Mutating a minibinder against a ribosomal protein acetyltransferase

The surface we are concerned with runs from one face of a helix, across several strands, and out to the neighbouring loops, mixing nonpolar side chains with acidic and basic ones. It belongs to our target, the [ribosomal protein bS18]-alanine N-acetyltransferase from Zooshikellaceae.

Here is the target sequence: MTINNLDAVLSNEMEAYSHPWSKGIFLDCLQSGYHCNVLYTQEKAVGHSVLMTVVDEAHLLNITIAPCFQGQGLGCYLLDVLIEHAKHLNATTMFLEVRESNHTAIALYQRAGFNEVGIRKNYYPLAKGRENAVLMALPLTSGG

And here is the 63-residue minibinder we started from: RIYSREVELPGGERFTFEFGSSLSSEAAAFRAVERRFRDSPDWPRVRDAFKELAREFLREELR

Structure prediction before any mutation:
């Protein structure tokens, strides 16, 4: 991810979410040295991710596949790449948060070996009210 | 908003680190703490305190 492809990232982000990240959040991630990636098919940006590490913890802050490219296994592919990247960064655990209603993403994370480790009440905004986040964790060193 | 933590070091010295609500503020604070303590016997205590505060920060600022 660079300033040159950020507009394509923002277009995909806005199409994928009711409450997308702002351009400012992505710029802050880049300036902070977070691992910001763009997934391409041919010359089209079809997904993006933001991964950061604190000591031995990896935090998957954003993983997105453009809506018109969903359902093709690209989410699983990008997640597997991020898991391997976190291992190369010497992380021992990967964490993420996901909307409680996002059953497709939760199922994807469970198949990758993530387990629920907590709930953040009223974390995510809705049109009316707020929704819980499920906190999930993946051990990176067990069986590894 | 300011995220702050005080850590008592084994010698009785108190060390405080803090950062603002921006991701760049958190990242800069981590680099400064790591540079100071990475080769110190105090590093495990300081790093664990930073991890706890960073988790709080991420939960509050990035949804």
């Amino acid at each position: 991810m660079t300033i040159n492809n950020l507009d394509a990232v923002l277009s995909n982000e806005m199409e994928a979410y009711s409450h997308p990240w702002s351009k400012g959040i992505f710029l802050d991630c880049l300036q902070s040295g977070y691992h910001c990636n763009v997934l391409y098919t041919q010359e089209k940006a079809v997904g993006h991710s933001v991964l950061m590490t604190v000591v031995d913890e990896a935090h998957l802050l954003n993983i997105t596949i453009a809506p018109c490219f969903q359902g093709q296994g690209l989410g699983c592919y990008l997640l597997d790449v991020l898991i391997e990247h976190a291992k190369h960064l010497n992380a021992t655990t990967m964490f993420l948060e996901v909307r409680e209603s996002n059953h497709t993403a939760i199922a994807l994370y469970q198949r990758a070996g993530f387990n629920e480790v907590g709930i953040r009440k009223n974390y995510y905004p809705l049109a009316k009210g707020r929704e819980n986040a499920v906190l999930m964790a993946l051990p990176l060193t067990s069986g590894g | 908003r300011i995220y702050s933590r005080e850590v008592e070091l084994p010698g009785g010295e108190r060390f405080t680190f803090e950062f603002g609500s921006s991701l760049s503020s958190e990242a800069a604070a981590f680099r400064a703490v790591e540079r100071r303590f990475r080769d110190s016997p105090d590093w495990p205590r300081v790093r664990d305190a930073f991890k706890e505060l960073a988790r709080e920060f991420l939960r509050e600022e990035l949804r």

Nothing here was measured: the structures were modelled, and every effect on binding is a prediction. Each mutant was made from the running best and compared with it. At first that was the starting design, which had no reliable placement on the target.

1. We began with A27V and R31F, both in the binder's first helix, and predicted binding was reduced. Neither this mutant nor its parent settled into a dependable pose, so no contacts could explain the drop.

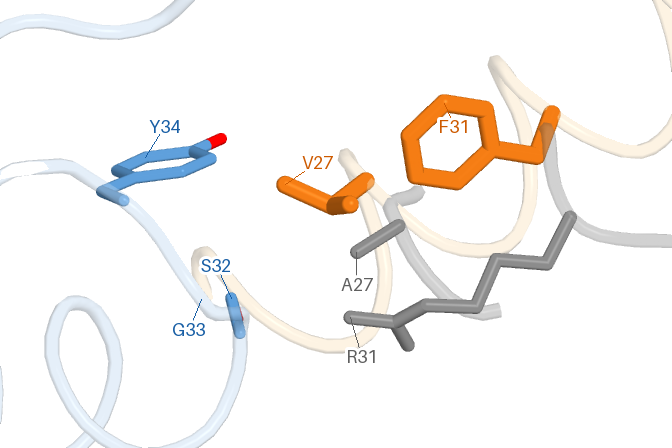
Binder mutations A27V and R31F with target S32, G33 and Y34, showing old side chains in gray, new ones in orange and target residues in blue. Dashes in these pictures mark polar contacts in a single prediction; the discussion ignores those that don't recur across predictions.

2. L23K, in the same helix, was predicted to be harmful. It traded a nonpolar side chain for a charged one, but the placement stayed too uncertain to say what either touched.

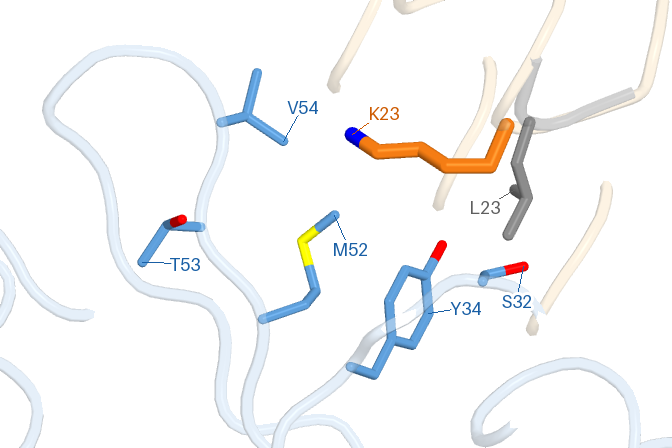
L23K with target S32, Y34 and M52, the old binder laid onto the new pose.

3. Moving to the second helix, A54T and R59E came together, and computed binding went down. Again there was no trustworthy interface to inspect.

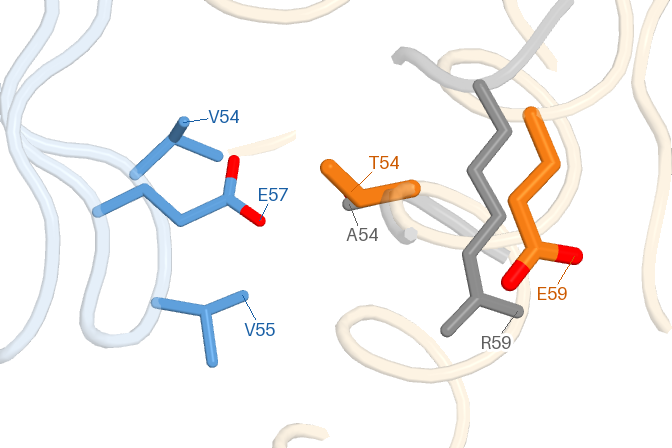
A54T and R59E with target V54, V55 and E57, the old binder laid onto the new pose.

4. Back in the first helix, A27H was expected to hurt. Histidine may have needed more room than alanine, though without a firm pose that was only a guess.

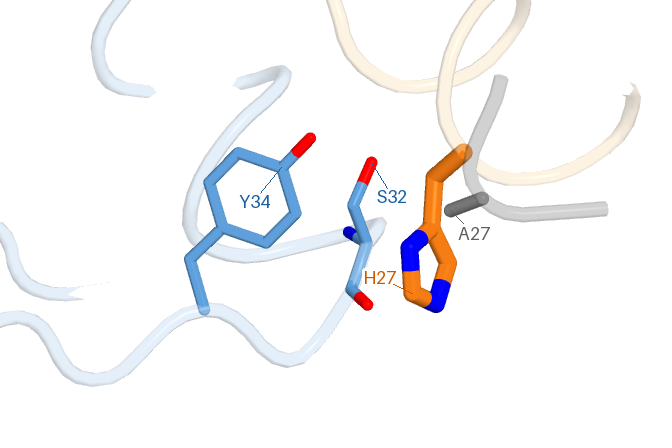
A27H with target S32 and Y34.

5. With R59E on its own, predicted binding was reduced. Reversing this charge left the binder's position unresolved, and the starting design remained the running best.

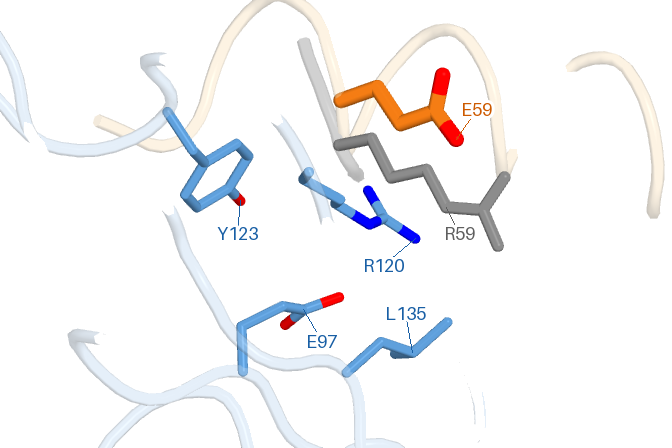
R59E with target E97, R120 and Y123.

6. S22R, in the loop just before the first helix, was predicted to be helpful. Now we had a credible pose, in which the arginine only grazed target D28 and Q31. Attraction to the acidic D28 may have helped locate the binder, although such light contact was hardly a full explanation. We carried S22R forward.

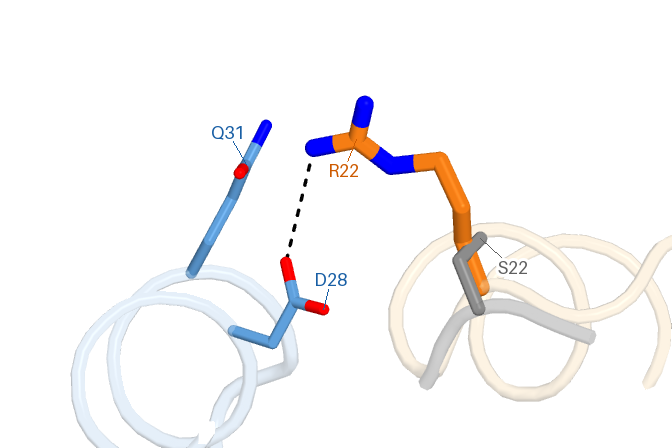
S22R with target D28 and Q31.

7. Next came L23F with A27L, in the first helix, and computed binding went down. Binder L23 had rested against target D28, C29 and Y34, with a backbone hydrogen bond to target S32, while binder A27 lay against that same serine. Enlarging both left the pose uncertain. Crowding at position 27 would fit the earlier valine and histidine results, but this pair could not establish it.

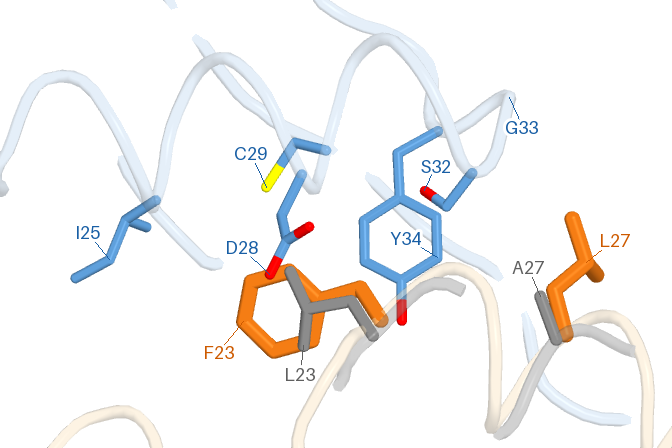
L23F and A27L with target D28, C29, S32 and Y34.

8. R59I and R63I, in the second helix and the tail beyond it, were predicted to be very harmful. Both arginines had touched target Y123, and binder R59 also made a backbone hydrogen bond to it. Each sat near a like charge, target R120 for position 59 and target R130 for position 63. Removing those charges might sound attractive, yet with two branched isoleucines the binder had no dependable placement.

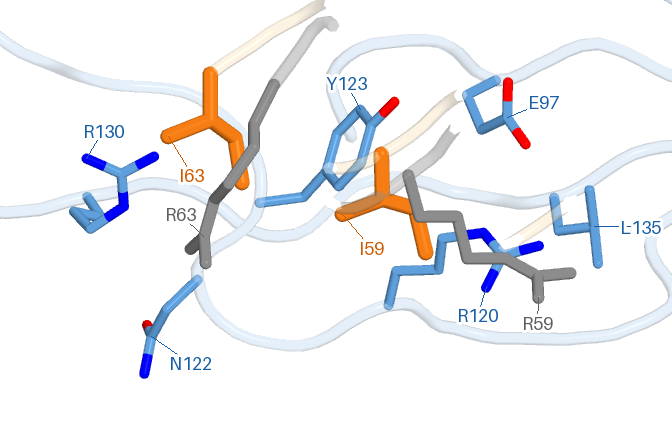
R59I and R63I with target R120, N122, Y123 and R130.

9. With R59A alone, predicted binding was improved. Alanine kept the contact with target R120 and the backbone hydrogen bond to target Y123, while shedding the positive charge. Relief of repulsion was a plausible reason, but since glutamate had not helped in the starting design, small size probably mattered too. R59A joined the running best.

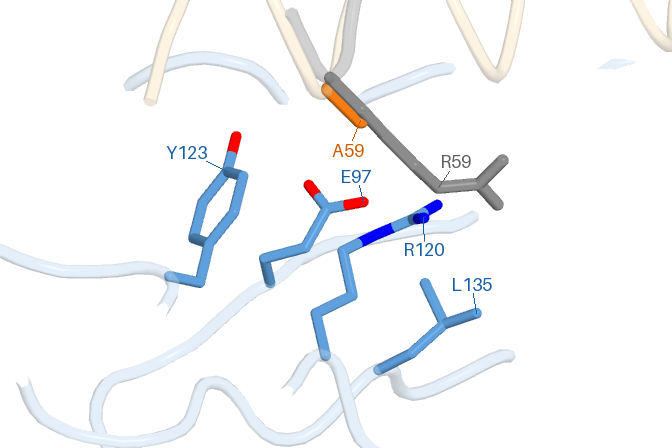
R59A with target E97, R120 and Y123.

10. L23F returned, this time with E26L in the same helix, and computed binding went up. The phenylalanine preserved leucine's contacts with target D28, C29, S32 and Y34, and reached further to target M52 and L61. Binder L26 settled against M52, where the glutamate had only brushed it and Y34. Elsewhere, binder F50 met target V54, and the backbone hydrogen bond to target Y123 passed from binder A59 to L58. Fuller coverage of nonpolar surface may explain the gain, though neither mutation was isolated. We kept both.

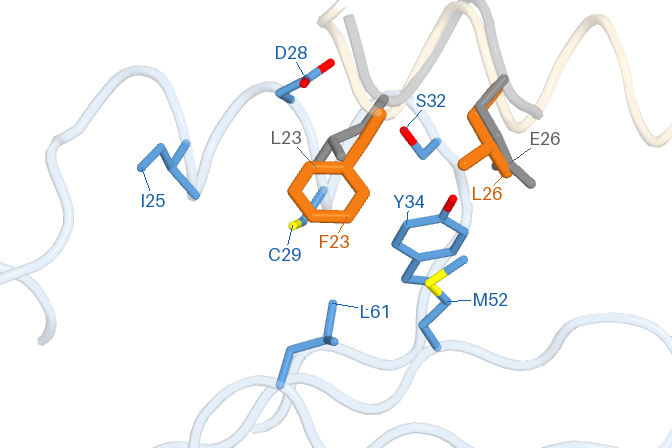
L23F and E26L with target C29, Y34, M52 and L61.

11. K51R in the second helix, paired with R63M in the tail, was expected to hurt badly. Binder K51 had formed a salt bridge with target D56 and lain along target V55 and E57. Binder R63 had touched target Y123 and hydrogen-bonded to the backbone of target N122. Methionine could not donate such a side-chain bond, and arginine may have fitted the lysine's site poorly, but the mutant gave no reliable pose in which to check.

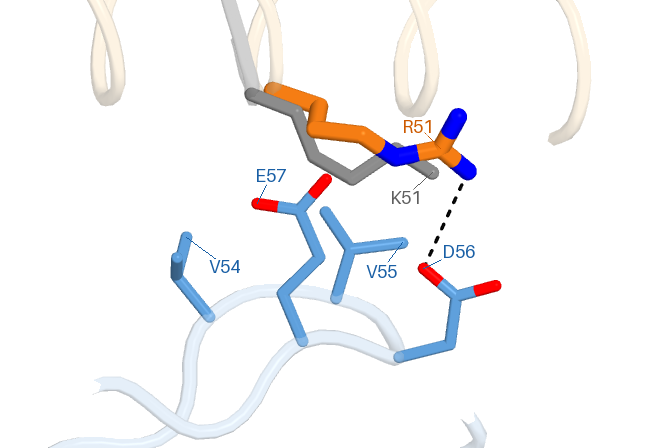
K51R with target V55, D56 and E57.

12. For R22K with A59F, predicted binding was reduced. By now binder R22 made a salt bridge with target D28 and a hydrogen bond with target Q31, whereas lysine merely leaned on D28. At the other end, phenylalanine pressed against target R120 and Y123, which alanine only skimmed at this stage, and restored a backbone hydrogen bond to Y123. The lost polar contacts may have outweighed those additions, or the ring may have carried its own cost.

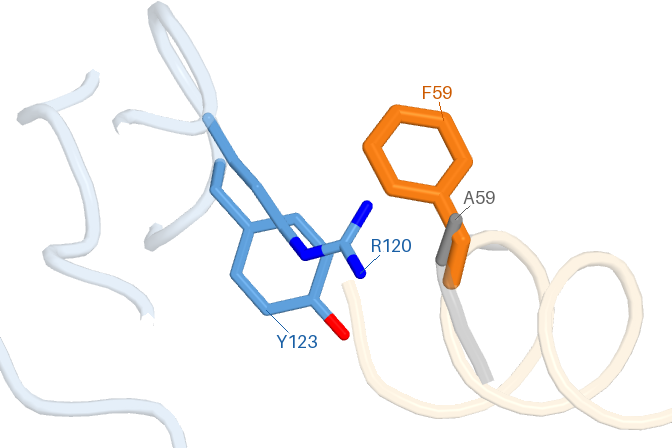
A59F with target R120 and Y123.

13. R47M and A59K, both in the second helix, were predicted to be harmful. Methionine touched target V55 just as arginine had, while lysine put a positive charge back beside target R120. Binder F30 also lost contact with target V54. Renewed repulsion was a reasonable suspect, though the two mutations were not separated.

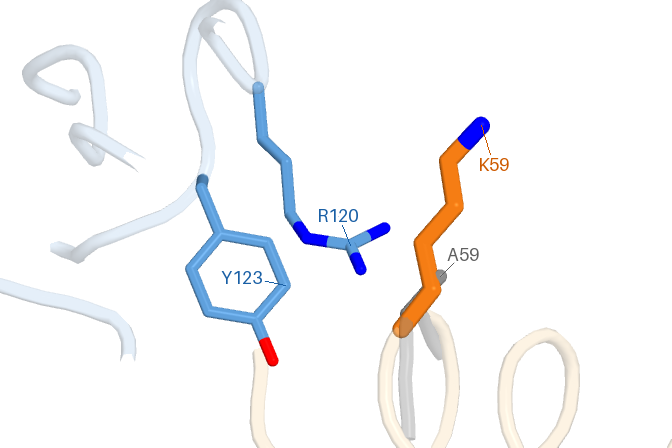
A59K with target R120 and Y123.

14. When the neighbouring mutations L58F and A59V were made, computed binding went down sharply. Binder L58 had nestled among target M52, H59 and L61, with its backbone bonded to target Y123, and binder A59 had made only glancing contacts. Afterwards the placement became unreliable. Perhaps the ring was too bulky, or valine, which favors helices less than alanine does, disturbed this segment.

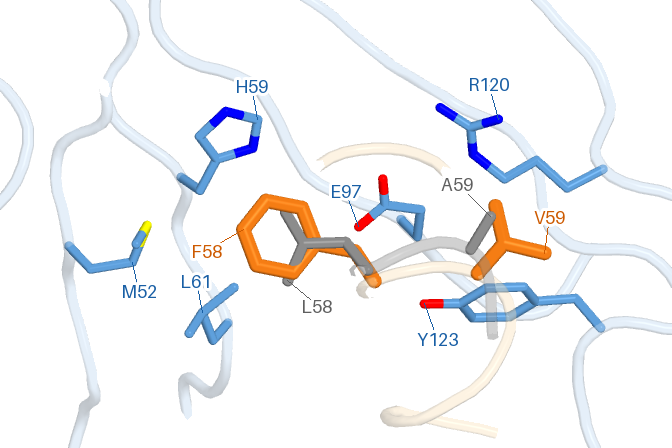
L58F and A59V with target M52, H59, L61, R120 and Y123.

15. R47I by itself was expected to hurt. Isoleucine still touched target V55, and binder W43 now did too, but binder K51 shifted from target V55 to V54. These small rearrangements did not clearly explain the loss.

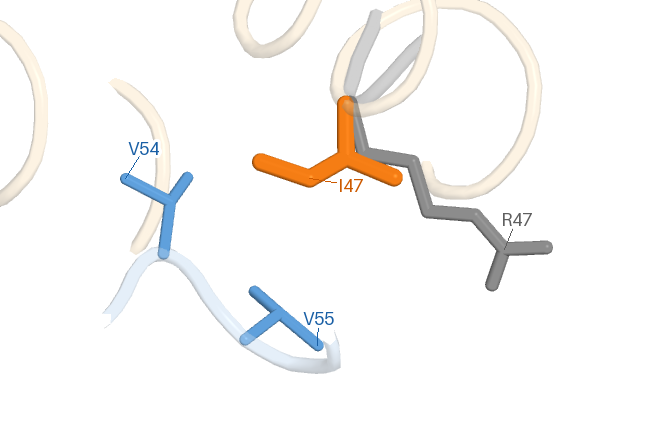
R47I with target V54 and V55.

16. With F23N, in the first helix, predicted binding was greatly reduced. Notice that asparagine kept the backbone hydrogen bonds to target D28 and S32, and even added hydrogen bonds to target D28 and Y34. What it gave up was the ring's contact with target C29, M52 and L61. Binder L26 and L58 also came away from target M52, and binder L62 from target W21. Extra hydrogen bonds apparently could not replace nonpolar bulk here.

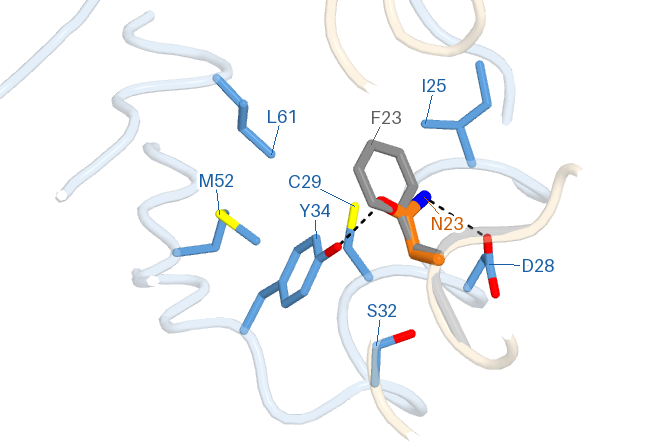
F23N with target D28, C29, Y34, M52 and L61.

17. F30Q and R47K, one in each helix, were predicted to be helpful. Phenylalanine had touched target V54 and V55; glutamine stayed against V54 and added a hydrogen bond to the backbone of target T53. Lysine retained arginine's contact with target V55, where binder W43 joined it, while binder L26 and L58 lost contact with target M52. Satisfying a backbone group on the target's strand may have paid for those losses, but the credit belonged to the pair, and both were kept.

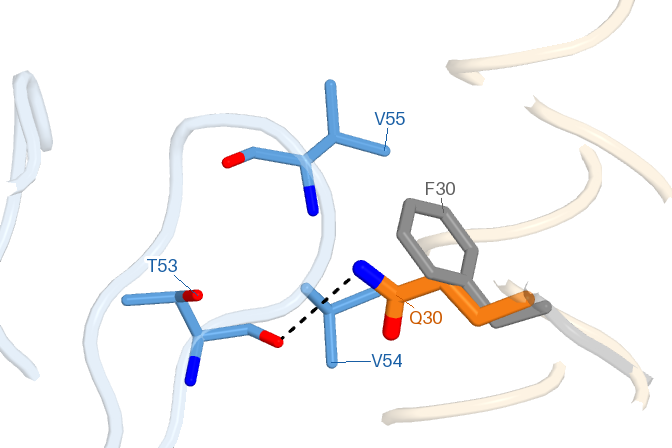
F30Q with target T53, V54 and V55.

That mutant was the overall best. It carried S22R, L23F, E26L, F30Q, R47K and R59A, its modelled interface was confident, and its predicted binding was greatly improved over the start.

Here is its sequence: RIYSREVELPGGERFTFEFGSRFSSLAAAQRAVERRFRDSPDWPRVKDAFKELAREFLAEELR

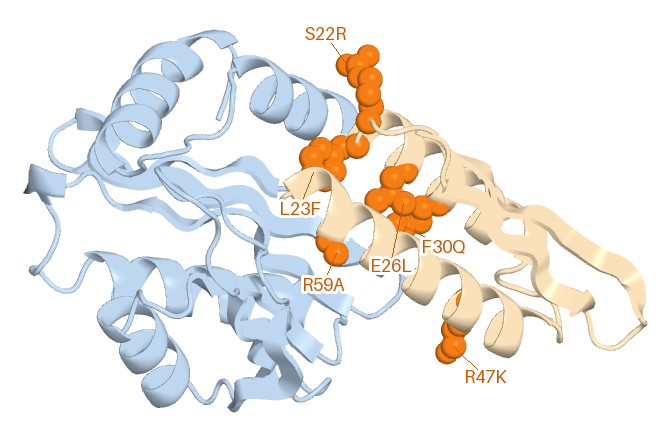
The whole final complex, with the target in pale blue, the binder in pale orange and the side chains that differ from the start as orange spheres.

So what did this target want from a binder? Around the target's helix, the predictions favored arginine at binder position 22, paired with target D28, and a large nonpolar side chain at 23, with phenylalanine reaching target C29, Y34 and L61. The backbone of binder F23 and S24 hydrogen-bonded to target D28 and S32, and a small alanine at binder position 27 fitted against that serine.

Across the middle, the favored design placed glutamine at 30 against the backbone of target T53, and gathered binder W43, K47, F50 and A54 around target V54 and V55. Positive side chains at binder positions 51 and 55 formed salt bridges with target D56 and E57, respectively. Further along, binder L58 and L62 covered target H59, L61 and W21, a small, neutral binder A59 sat beside target R120, and binder R63 reached target N122 and Y123. Several of these positions were never varied, so their roles rested on modelled contacts alone.

As for what to avoid, the predictions went against polar side chains at binder position 23, added bulk at 27, isoleucine at 47, and charged residues at 59. Larger nonpolar residues at 59, and the replacements tried for binder R22, K51, L58 and R63, also accompanied losses in predicted binding, but always in double mutants, so take those as cautions.